An aspartate sits in a short acidic loop on the edge of the site, flanked by further carboxylates and by strands bearing hydrophobic side chains. It belongs to the target, a DUF5666 domain-containing protein from Thermodesulfobacteriota, and the binder facing it is a nanobody of 113 residues. All structures and outcomes described here are computed, with each predicted complex judged at its interface, and none is measured.

Target sequence: MTETTTIRGIVIPVAWDEKGDVISVAIATYQEEKYLVADSSTGRRLISLLKKSVAVEGVIKDEDTDKIIYAKTIRIDQYGTQDTGRKTNQINGK

Starting nanobody: QVQLQESGGGLVQPGGSLRLSCAASGTISRLVAMGWYRQAPGKERELVASILADGSTKYAESVEGRFTISRDNVKNTLYLQMNSLKPEDTAMYYCRDKLSDSWGQGTQVTVSS

Predicted structure:
Amino acid sequence: MTETTTIRGIVIPVAWDEKGDVISVAIATYQEEKYLVADSSTGRRLISLLKKSVAVEGVIKDEDTDKIIYAKTIRIDQYGTQDTGRKTNQINGK
Amino acid sequence: QVQLQESGGGLVQPGGSLRLSCAASGTISRLVAMGWYRQAPGKERELVASILADGSTKYAESVEGRFTISRDNVKNTLYLQMNSLKPEDTAMYYCRDKLSDSWGQGTQVTVSS
Repeated sequence: MTETTTIRGIVIPVAWDEKGDVISVAIATYQEEKYLVADSSTGRRLISLLKKSVAVEGVIKDEDTDKIIYAKTIRIDQYGTQDTGRKTNQINGK
Repeated sequence: QVQLQESGGGLVQPGGSLRLSCAASGTISRLVAMGWYRQAPGKERELVASILADGSTKYAESVEGRFTISRDNVKNTLYLQMNSLKPEDTAMYYCRDKLSDSWGQGTQVTVSS
């Protein structure tokens, strides 16, 4: 049975193709650790989430000083509380 | 898929030098988290050197100061410069892409008088 862990952080680029498009990413945690995202279909979805705050559930392996996450699920976290009070279209009748 | 091909191994006398190459093909790795490993007969594979995209490196204590890992992203090639070789360095040497868990076929290094 393989235990999973959830890490939280911001998606950052770590590799680019010849055209300058990002092809590999890592999760930079708020504790300043970097988790490289393993090549998988779920892991590749993180490329579209550059600069977003995410929670990634997966198996983490320490590979010769590299921390690598094999992503199983991805959730986009809102980065902190939304700015200001509620913006609302609701009509208070008033 | 990443495919890796090692080359540059051979027979060398103690104190000699060799430069290993690992040519990478495929779309994913771009040599982000790469390593050289070795396996002597009857032993487990062990880390020799690793390198990250930011250029940070790590070496096994047994090779520190003698071996240098580097990469050329234009040629998509990982290198291991091996100086001051000792008989204890005799092994099959493998390169690995950690993100895809891909291995090359290996290249033999033999250090013998």

Numbering runs sequentially along each chain and follows no antibody scheme. The aspartate is the target's Asp64, which meets the nanobody's framework residues Tyr37 and Leu47 and its CDR3 residue Lys98. Each step makes substitutions in the working design, the best nanobody so far, and is compared with it.

## Step 1: Position 99

Grafting L99I onto the working design leaves its predicted grip about the same. In CDR3, Leu99 rests against the target's Leu36 and Ile68 and forms a backbone-to-backbone hydrogen bond with Asp39. Isoleucine keeps Leu36 and the hydrogen bond but loses Ile68, apparently at little cost. Leucine stays.

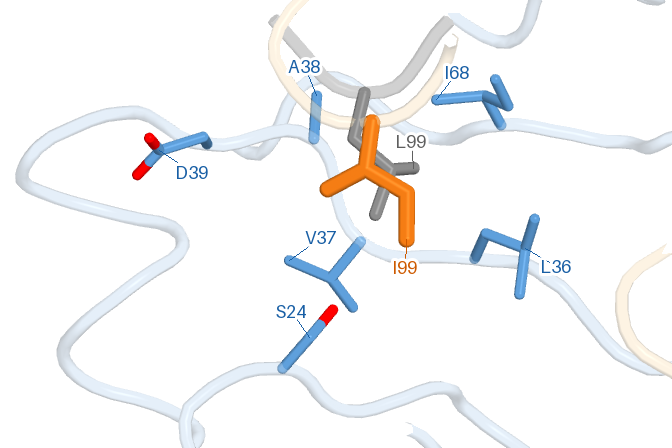
L99I near the target's Leu36, Asp39 and Ile68, with the old side chain gray, the new one orange and target residues blue. Each close-up shows one of several predicted models, with close polar atoms joined by dashes; a bond that most other predictions lack is treated as absent in the text.

## Step 2: Positions 29 and 99

For S29D with L99F, the computed outcome is strongly negative for binding. The variant cannot be placed reliably on the target. Ser29 in CDR1 has no lasting contact to lose, but aspartate brings negative charge toward an acidic site, and phenylalanine may crowd the space leucine fills. Either could be responsible, and neither is kept.

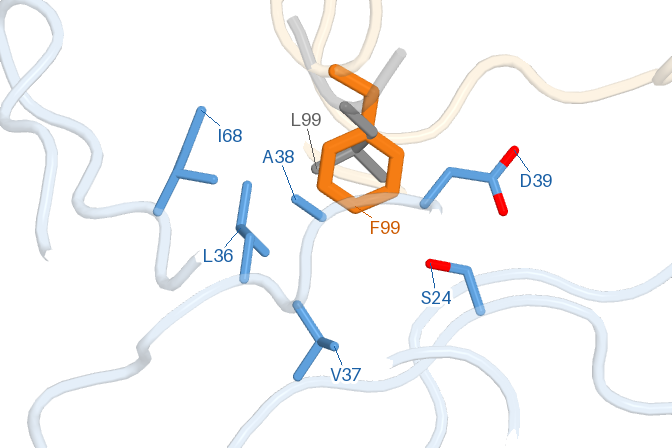
L99F beside the target's Leu36, Asp39 and Ile68.

## Step 3: Positions 100 and 101

Next to the working design, the variant with S100R and D101F is predicted to bind better. In CDR3, Ser100 only grazes the target's Asp39, whereas arginine lies against it and forms a salt bridge. Asp101 has no stable partner, whereas phenylalanine settles against the target's Ala38, Lys61 and Ile68.

Elsewhere, the nanobody's Arg30 trades Ala15 for Asp17, its Leu52 leaves Asp66, and its Lys98 loses a hydrogen bond to the Glu63 backbone. Charge pairing and hydrophobic burial plausibly outweigh these losses, though the credit cannot be divided. Both substitutions are carried forward.

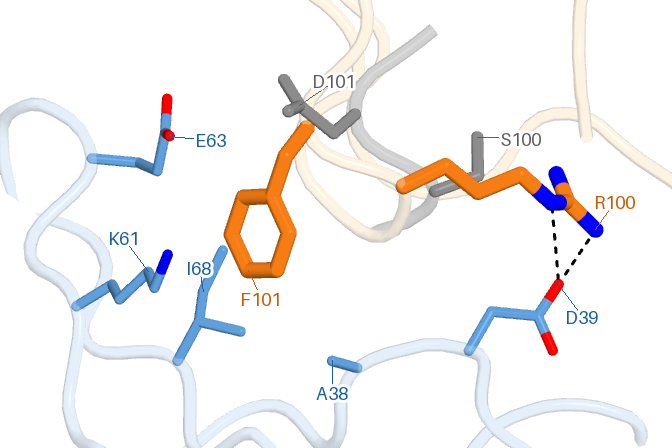
S100R and D101F with the target's Ala38, Asp39, Lys61 and Ile68.

## Step 4: Positions 54, 98 and 99

With D54S, K98R and L99I, the predicted interaction is severely undermined. No dependable binding arrangement emerges. Asp54 in CDR2 merely brushes the target's Val14, and L99I was tolerated earlier. Suspicion therefore falls on position 98, where lysine lies along the target's Glu63 and forms salt bridges with Asp64 and Asp66. Arginine keeps the charge, but its broader tip may fit this loop poorly. The variant is dropped.

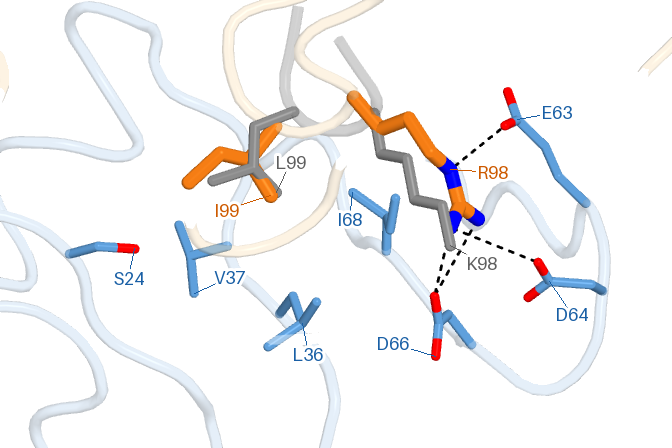
K98R and L99I near the target's Leu36, Glu63, Asp64, Asp66 and Ile68.

## Step 5: Positions 53 and 96

The variant with A53F and R96N is expected to bind far less tightly than the working design. At position 53 in CDR2, phenylalanine touches the same target residues as alanine, Val14 and Leu36. In CDR3, Arg96 forms a salt bridge with the target's Glu63, which the shorter, neutral asparagine hardly reaches, and the nanobody's Lys98 also loses contact with Glu63. The weakened hold on the acidic loop is the likelier cause, although the ring may contribute. Neither substitution is kept.

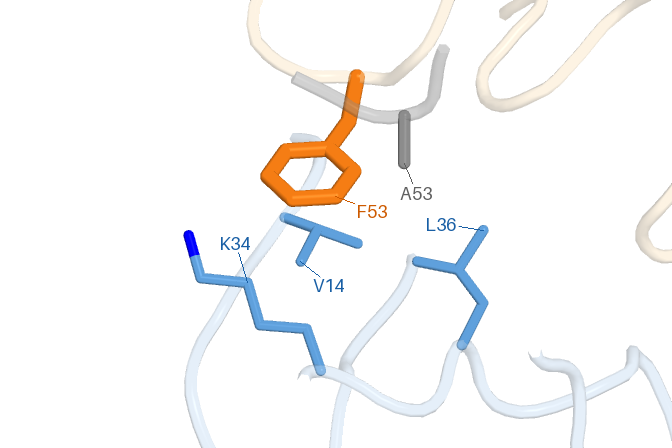
A53F beside the target's Val14 and Leu36.

## Step 6: Positions 30, 33 and 54

Grafting R30N, A33L and D54S onto the working design improves its predicted grip. In CDR1, Arg30 lies against the target's Asp17, Glu18 and Ile23, while asparagine retains only Ile23. Ala33 scarcely reaches the target's Leu36, while the longer leucine meets Asp66. Ser54 gives up the aspartate's faint contact with Val14.

In CDR3, Phe101 gains the target's Glu63 and Leu99 loses Leu36. Added packing at position 33 and the removal of an acid at 54 may both help, but neither is isolated. All three substitutions enter the working design.

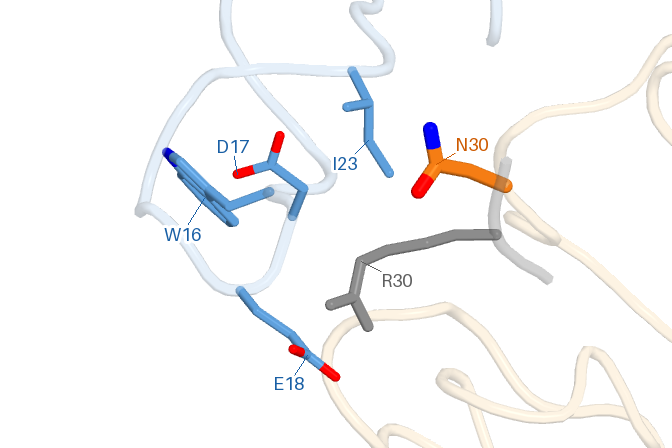
R30N near the target's Asp17, Glu18 and Ile23.

## Step 7: Positions 30, 58 and 98

Computed against the working design, N30V, K58H and K98Y together are strongly negative for binding. The position of the nanobody becomes uncertain. The substitutions replace the side chains that touch the target's Ile23, hydrogen-bond to Thr65 and pair with Asp64 and Asp66, respectively. Removing both lysines probably leaves the acidic loop short of positive partners. The working design stands.

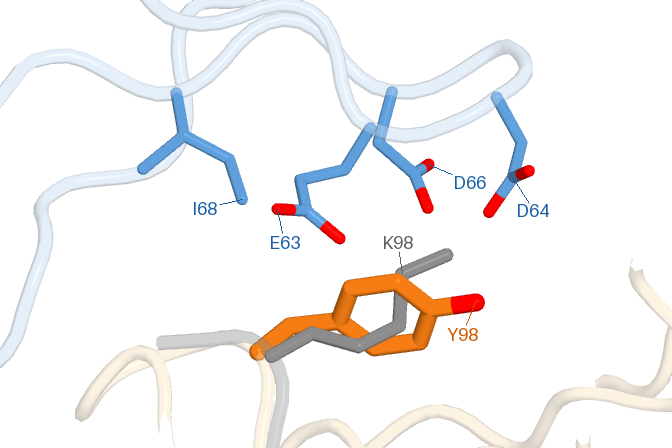
K98Y, with the variant laid onto the earlier design's pose, near the target's Glu63, Asp64 and Asp66.

## Step 8: Positions 33 and 53

Next to the working design, the variant with L33A and A53S is predicted to bind much worse. Alanine at 33 keeps only a trace of leucine's contact with the target's Asp66, and serine at 53 loses alanine's light touch on Ala15. The nanobody shifts, parting its Val32 from the target's Ser24 and its Tyr37 from Asp64, hydrogen bond included. Leu33 may act as a brace, though the serine could share the blame. Both changes are discarded.

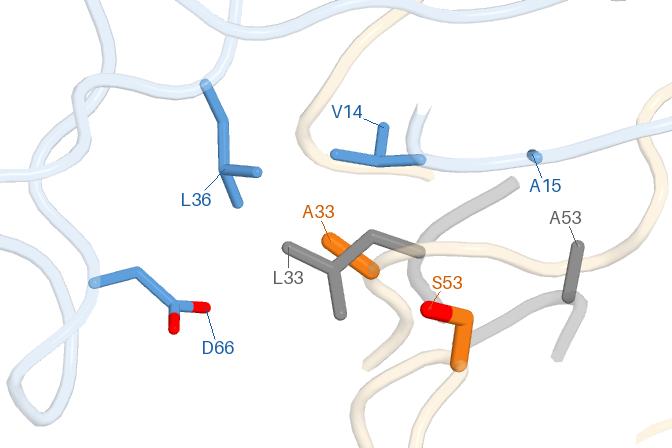
L33A and A53S near the target's Ala15, Leu36 and Asp66.

## Step 9: Positions 58 and 99

Owing to K58H and L99M, the modelled interaction is greatly weakened. In CDR2, Lys58 hydrogen-bonds to the target's Thr65, while histidine, shorter and mostly uncharged, finds no regular partner. Methionine at 99 reaches the target's Leu36 but loses Ile68 and the backbone hydrogen bond with Asp39. Polar anchors thus disappear in separate parts of the site, which may explain the size of the loss. Neither substitution is retained.

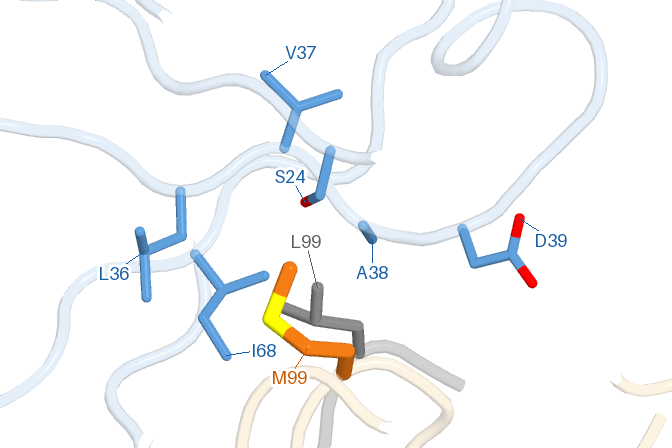
L99M among the target's Leu36, Asp39 and Ile68.

## Step 10: Positions 54, 98 and 100

The variant with S54G, K98E and R100Y is expected to bind far more weakly than the working design. It adopts no trustworthy pose. Ser54 has no persistent contact, but glutamate at 98 reverses the charge facing the target's Asp64 and Asp66, and tyrosine at 100 cannot replace the salt bridge with Asp39. Repulsion and lost charge pairing are the probable causes, and the variant is set aside.

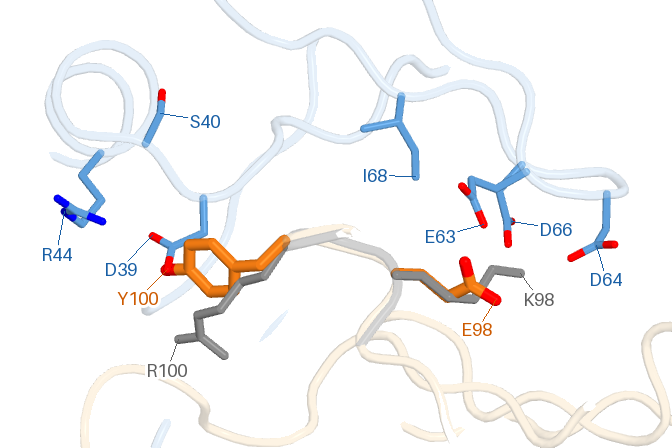
K98E and R100Y, with the variant laid onto the earlier design's pose, near the target's Asp39, Asp64 and Asp66.

## Step 11: Positions 30, 32 and 101

Grafting N30R, V32I and F101D onto the working design greatly loosens its predicted grip. CDR1 actually gains contacts: Arg30 keeps the target's Ile23, adds Asp17 and hydrogen-bonds to the Trp16 backbone, while Ile32 adds Ala15 to valine's contact with Ser24. Aspartate at 101, however, abandons the target's Ala38, Lys61, Glu63, Ile68 and Tyr70, and the nanobody's Lys98 no longer rests on Glu63. Losing the phenylalanine's broad nonpolar surface seems to outweigh the gains. None of the three is kept.

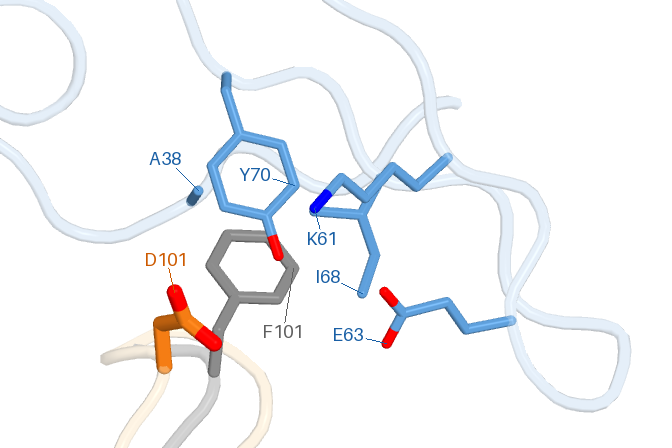
F101D beside the target's Ala38, Lys61, Glu63, Ile68 and Tyr70.

## Step 12: Position 53

For A53R, the computed outcome is positive for binding. Alanine makes only marginal contact with the target's Ala15. Arginine stretches along Ala15 and Ile23, hydrogen-bonds to the Trp16 backbone and forms a salt bridge with Glu18, while the nanobody's Leu99 regains Leu36. Its nonpolar stem and charged tip appear well matched to a hydrophobic strand that ends in an acidic loop. As the only change, A53R earns the credit, and it joins the working design.

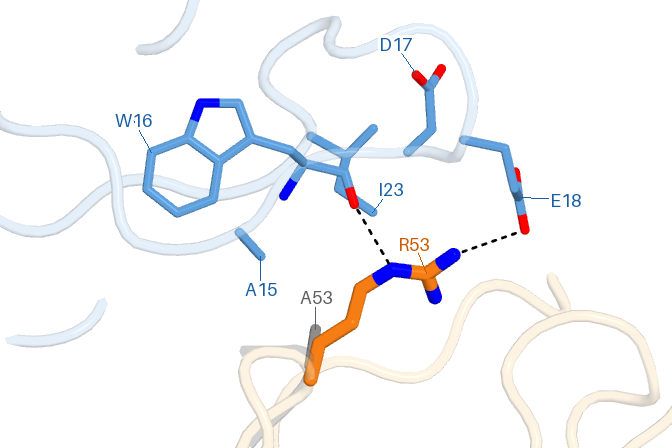
A53R with the target's Ala15, Trp16, Glu18 and Ile23.

## Step 13: Positions 33, 58 and 100

Next to the working design, the variant with L33K, K58A and R100D is predicted to bind far worse. No convincing complex forms. Leu33 lies against the target's Asp66, and Lys58 now pairs with that residue as well as hydrogen-bonding to Thr65. Alanine can do neither, and aspartate at 100 would face Asp39 with a like charge. A new lysine at 33 apparently cannot compensate and may itself fit badly. The variant is dropped.

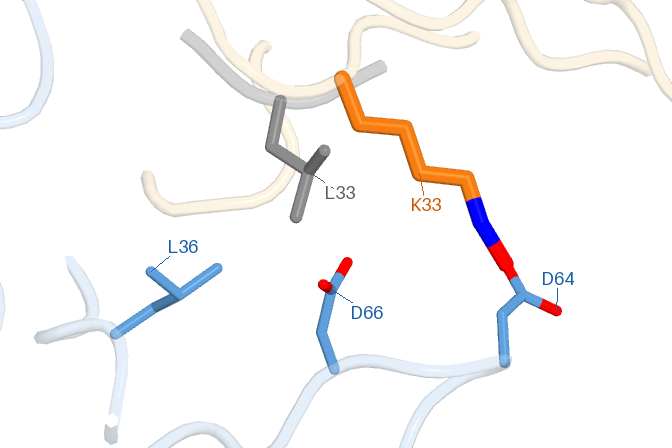
L33K near the target's Leu36, Asp64 and Asp66.

## Step 14: Positions 32 and 53

With V32D and R53K, the predicted interaction is badly undermined. The nanobody finds no well-defined placement. Val32 sits against the target's Ala15 and Ser24, where a carboxylate would probably be costly to bury. Lysine at 53 preserves the charge but may not span the Trp16 backbone and Glu18 as arginine does. Their effects cannot be separated, and both are rejected.

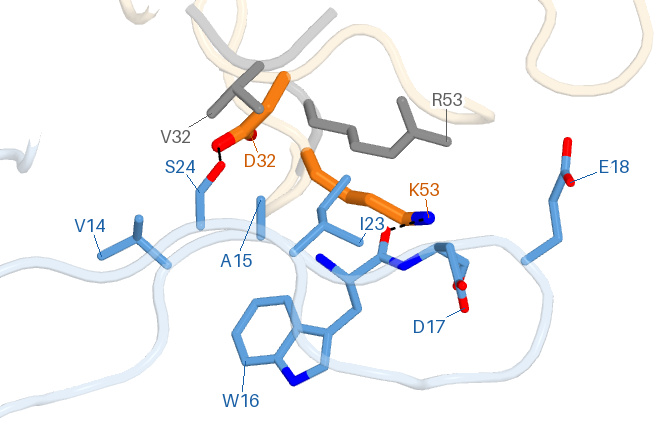
V32D and R53K near the target's Ala15, Trp16, Glu18 and Ser24.

## Step 15: Positions 100 and 101

The variant with R100N and F101Y is expected to bind much less tightly than the working design. Asparagine loses the salt bridge and only skims the target's Asp39. Tyrosine exchanges Ala38, Lys61 and Ile68 for the target's Tyr70, perhaps because its hydroxyl does not suit the spot phenylalanine occupies. The nanobody's Tyr37 and Lys98 also lose their packing against Asp64 and Glu63, respectively. The working design is unchanged.

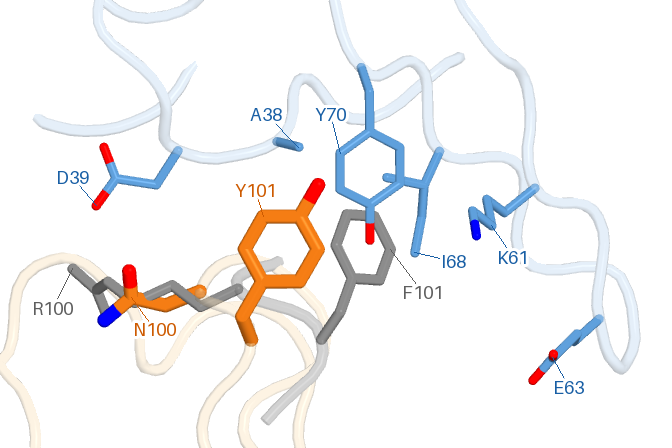
R100N and F101Y near the target's Asp39, Lys61, Ile68 and Tyr70.

## Step 16: Position 98

Grafting K98Y onto the working design sharply loosens its predicted grip. This substitution is enough to leave the pose unresolved. Lysine lies along the target's Glu63, hydrogen-bonds to its backbone and pairs with Asp64 and Asp66, a role that a bulky neutral ring is unlikely to fill. The same change could account for step 7, and the losses with arginine and glutamate, though not isolated, suggest that both shape and charge matter. Lys98 stays.

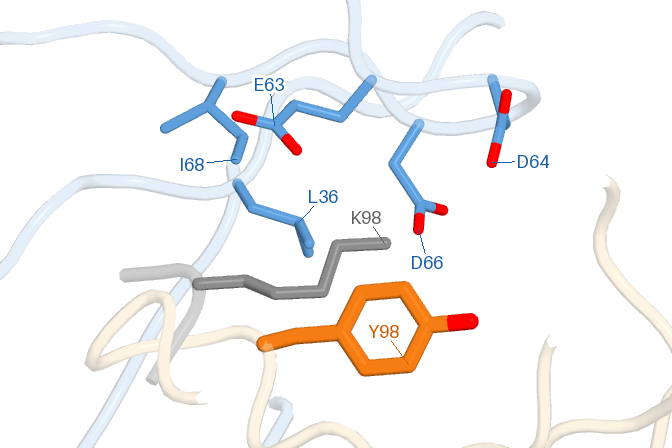
K98Y near the target's Glu63, Asp64 and Asp66.

## Step 17: Position 100

Computed against the working design, R100K is negative for binding. Lysine, like arginine, lies against the target's Asp39 and forms a salt bridge with it, so the contacts do not explain the difference. Arginine's flat guanidinium group may simply engage a carboxylate with better geometry. Arg100 is retained.

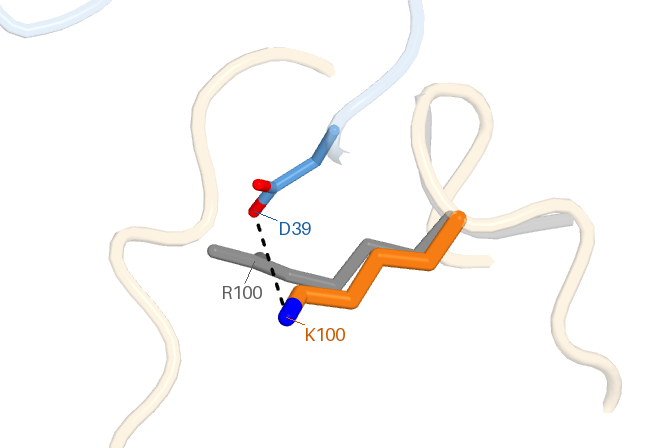
R100K beside the target's Asp39.

The best design overall is the one from step 12, carrying R30N, A33L, A53R, D54S, S100R and D101F. It is predicted to bind far better than the starting nanobody, and its interface is modelled with confidence.

Final nanobody: QVQLQESGGGLVQPGGSLRLSCAASGTISNLVLMGWYRQAPGKERELVASILRSGSTKYAESVEGRFTISRDNVKNTLYLQMNSLKPEDTAMYYCRDKLRFSWGQGTQVTVSS

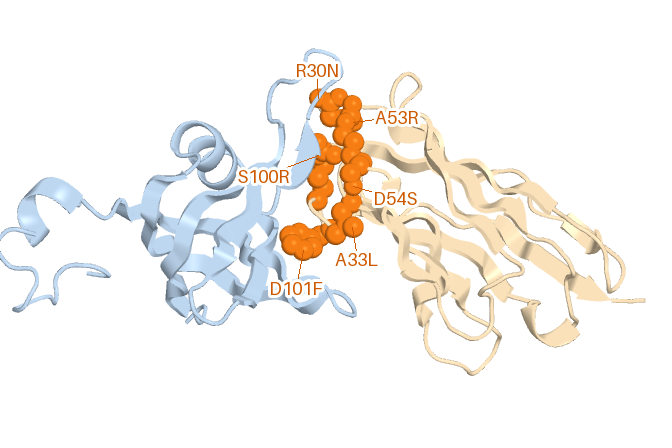
The final complex, with the target pale blue, the nanobody pale orange and side chains that differ from the start as orange spheres.

The predictions favor a binder that places positive side chains precisely against this target's carboxylates. Lys98 has the clearest support, holding the loop from Glu63 to Asp66 with help from the nanobody's Arg96, Lys58 and Tyr37. Arginine is favored at 53, facing the target's Glu18 and Trp16 backbone, and over lysine at 100, facing Asp39.

Between these anchors, the predictions favor nonpolar side chains: phenylalanine at 101 against the target's Ala38, Lys61 and Ile68, leucine at 33, valine at 32, and leucine or isoleucine at 99 with its backbone bond to Asp39 intact. They disfavor replacing Lys98 and, on evidence from combined substitutions, removing the other basic anchors or putting acids at 32, 100 or 101. Even a swap that preserves charge can lower predicted binding.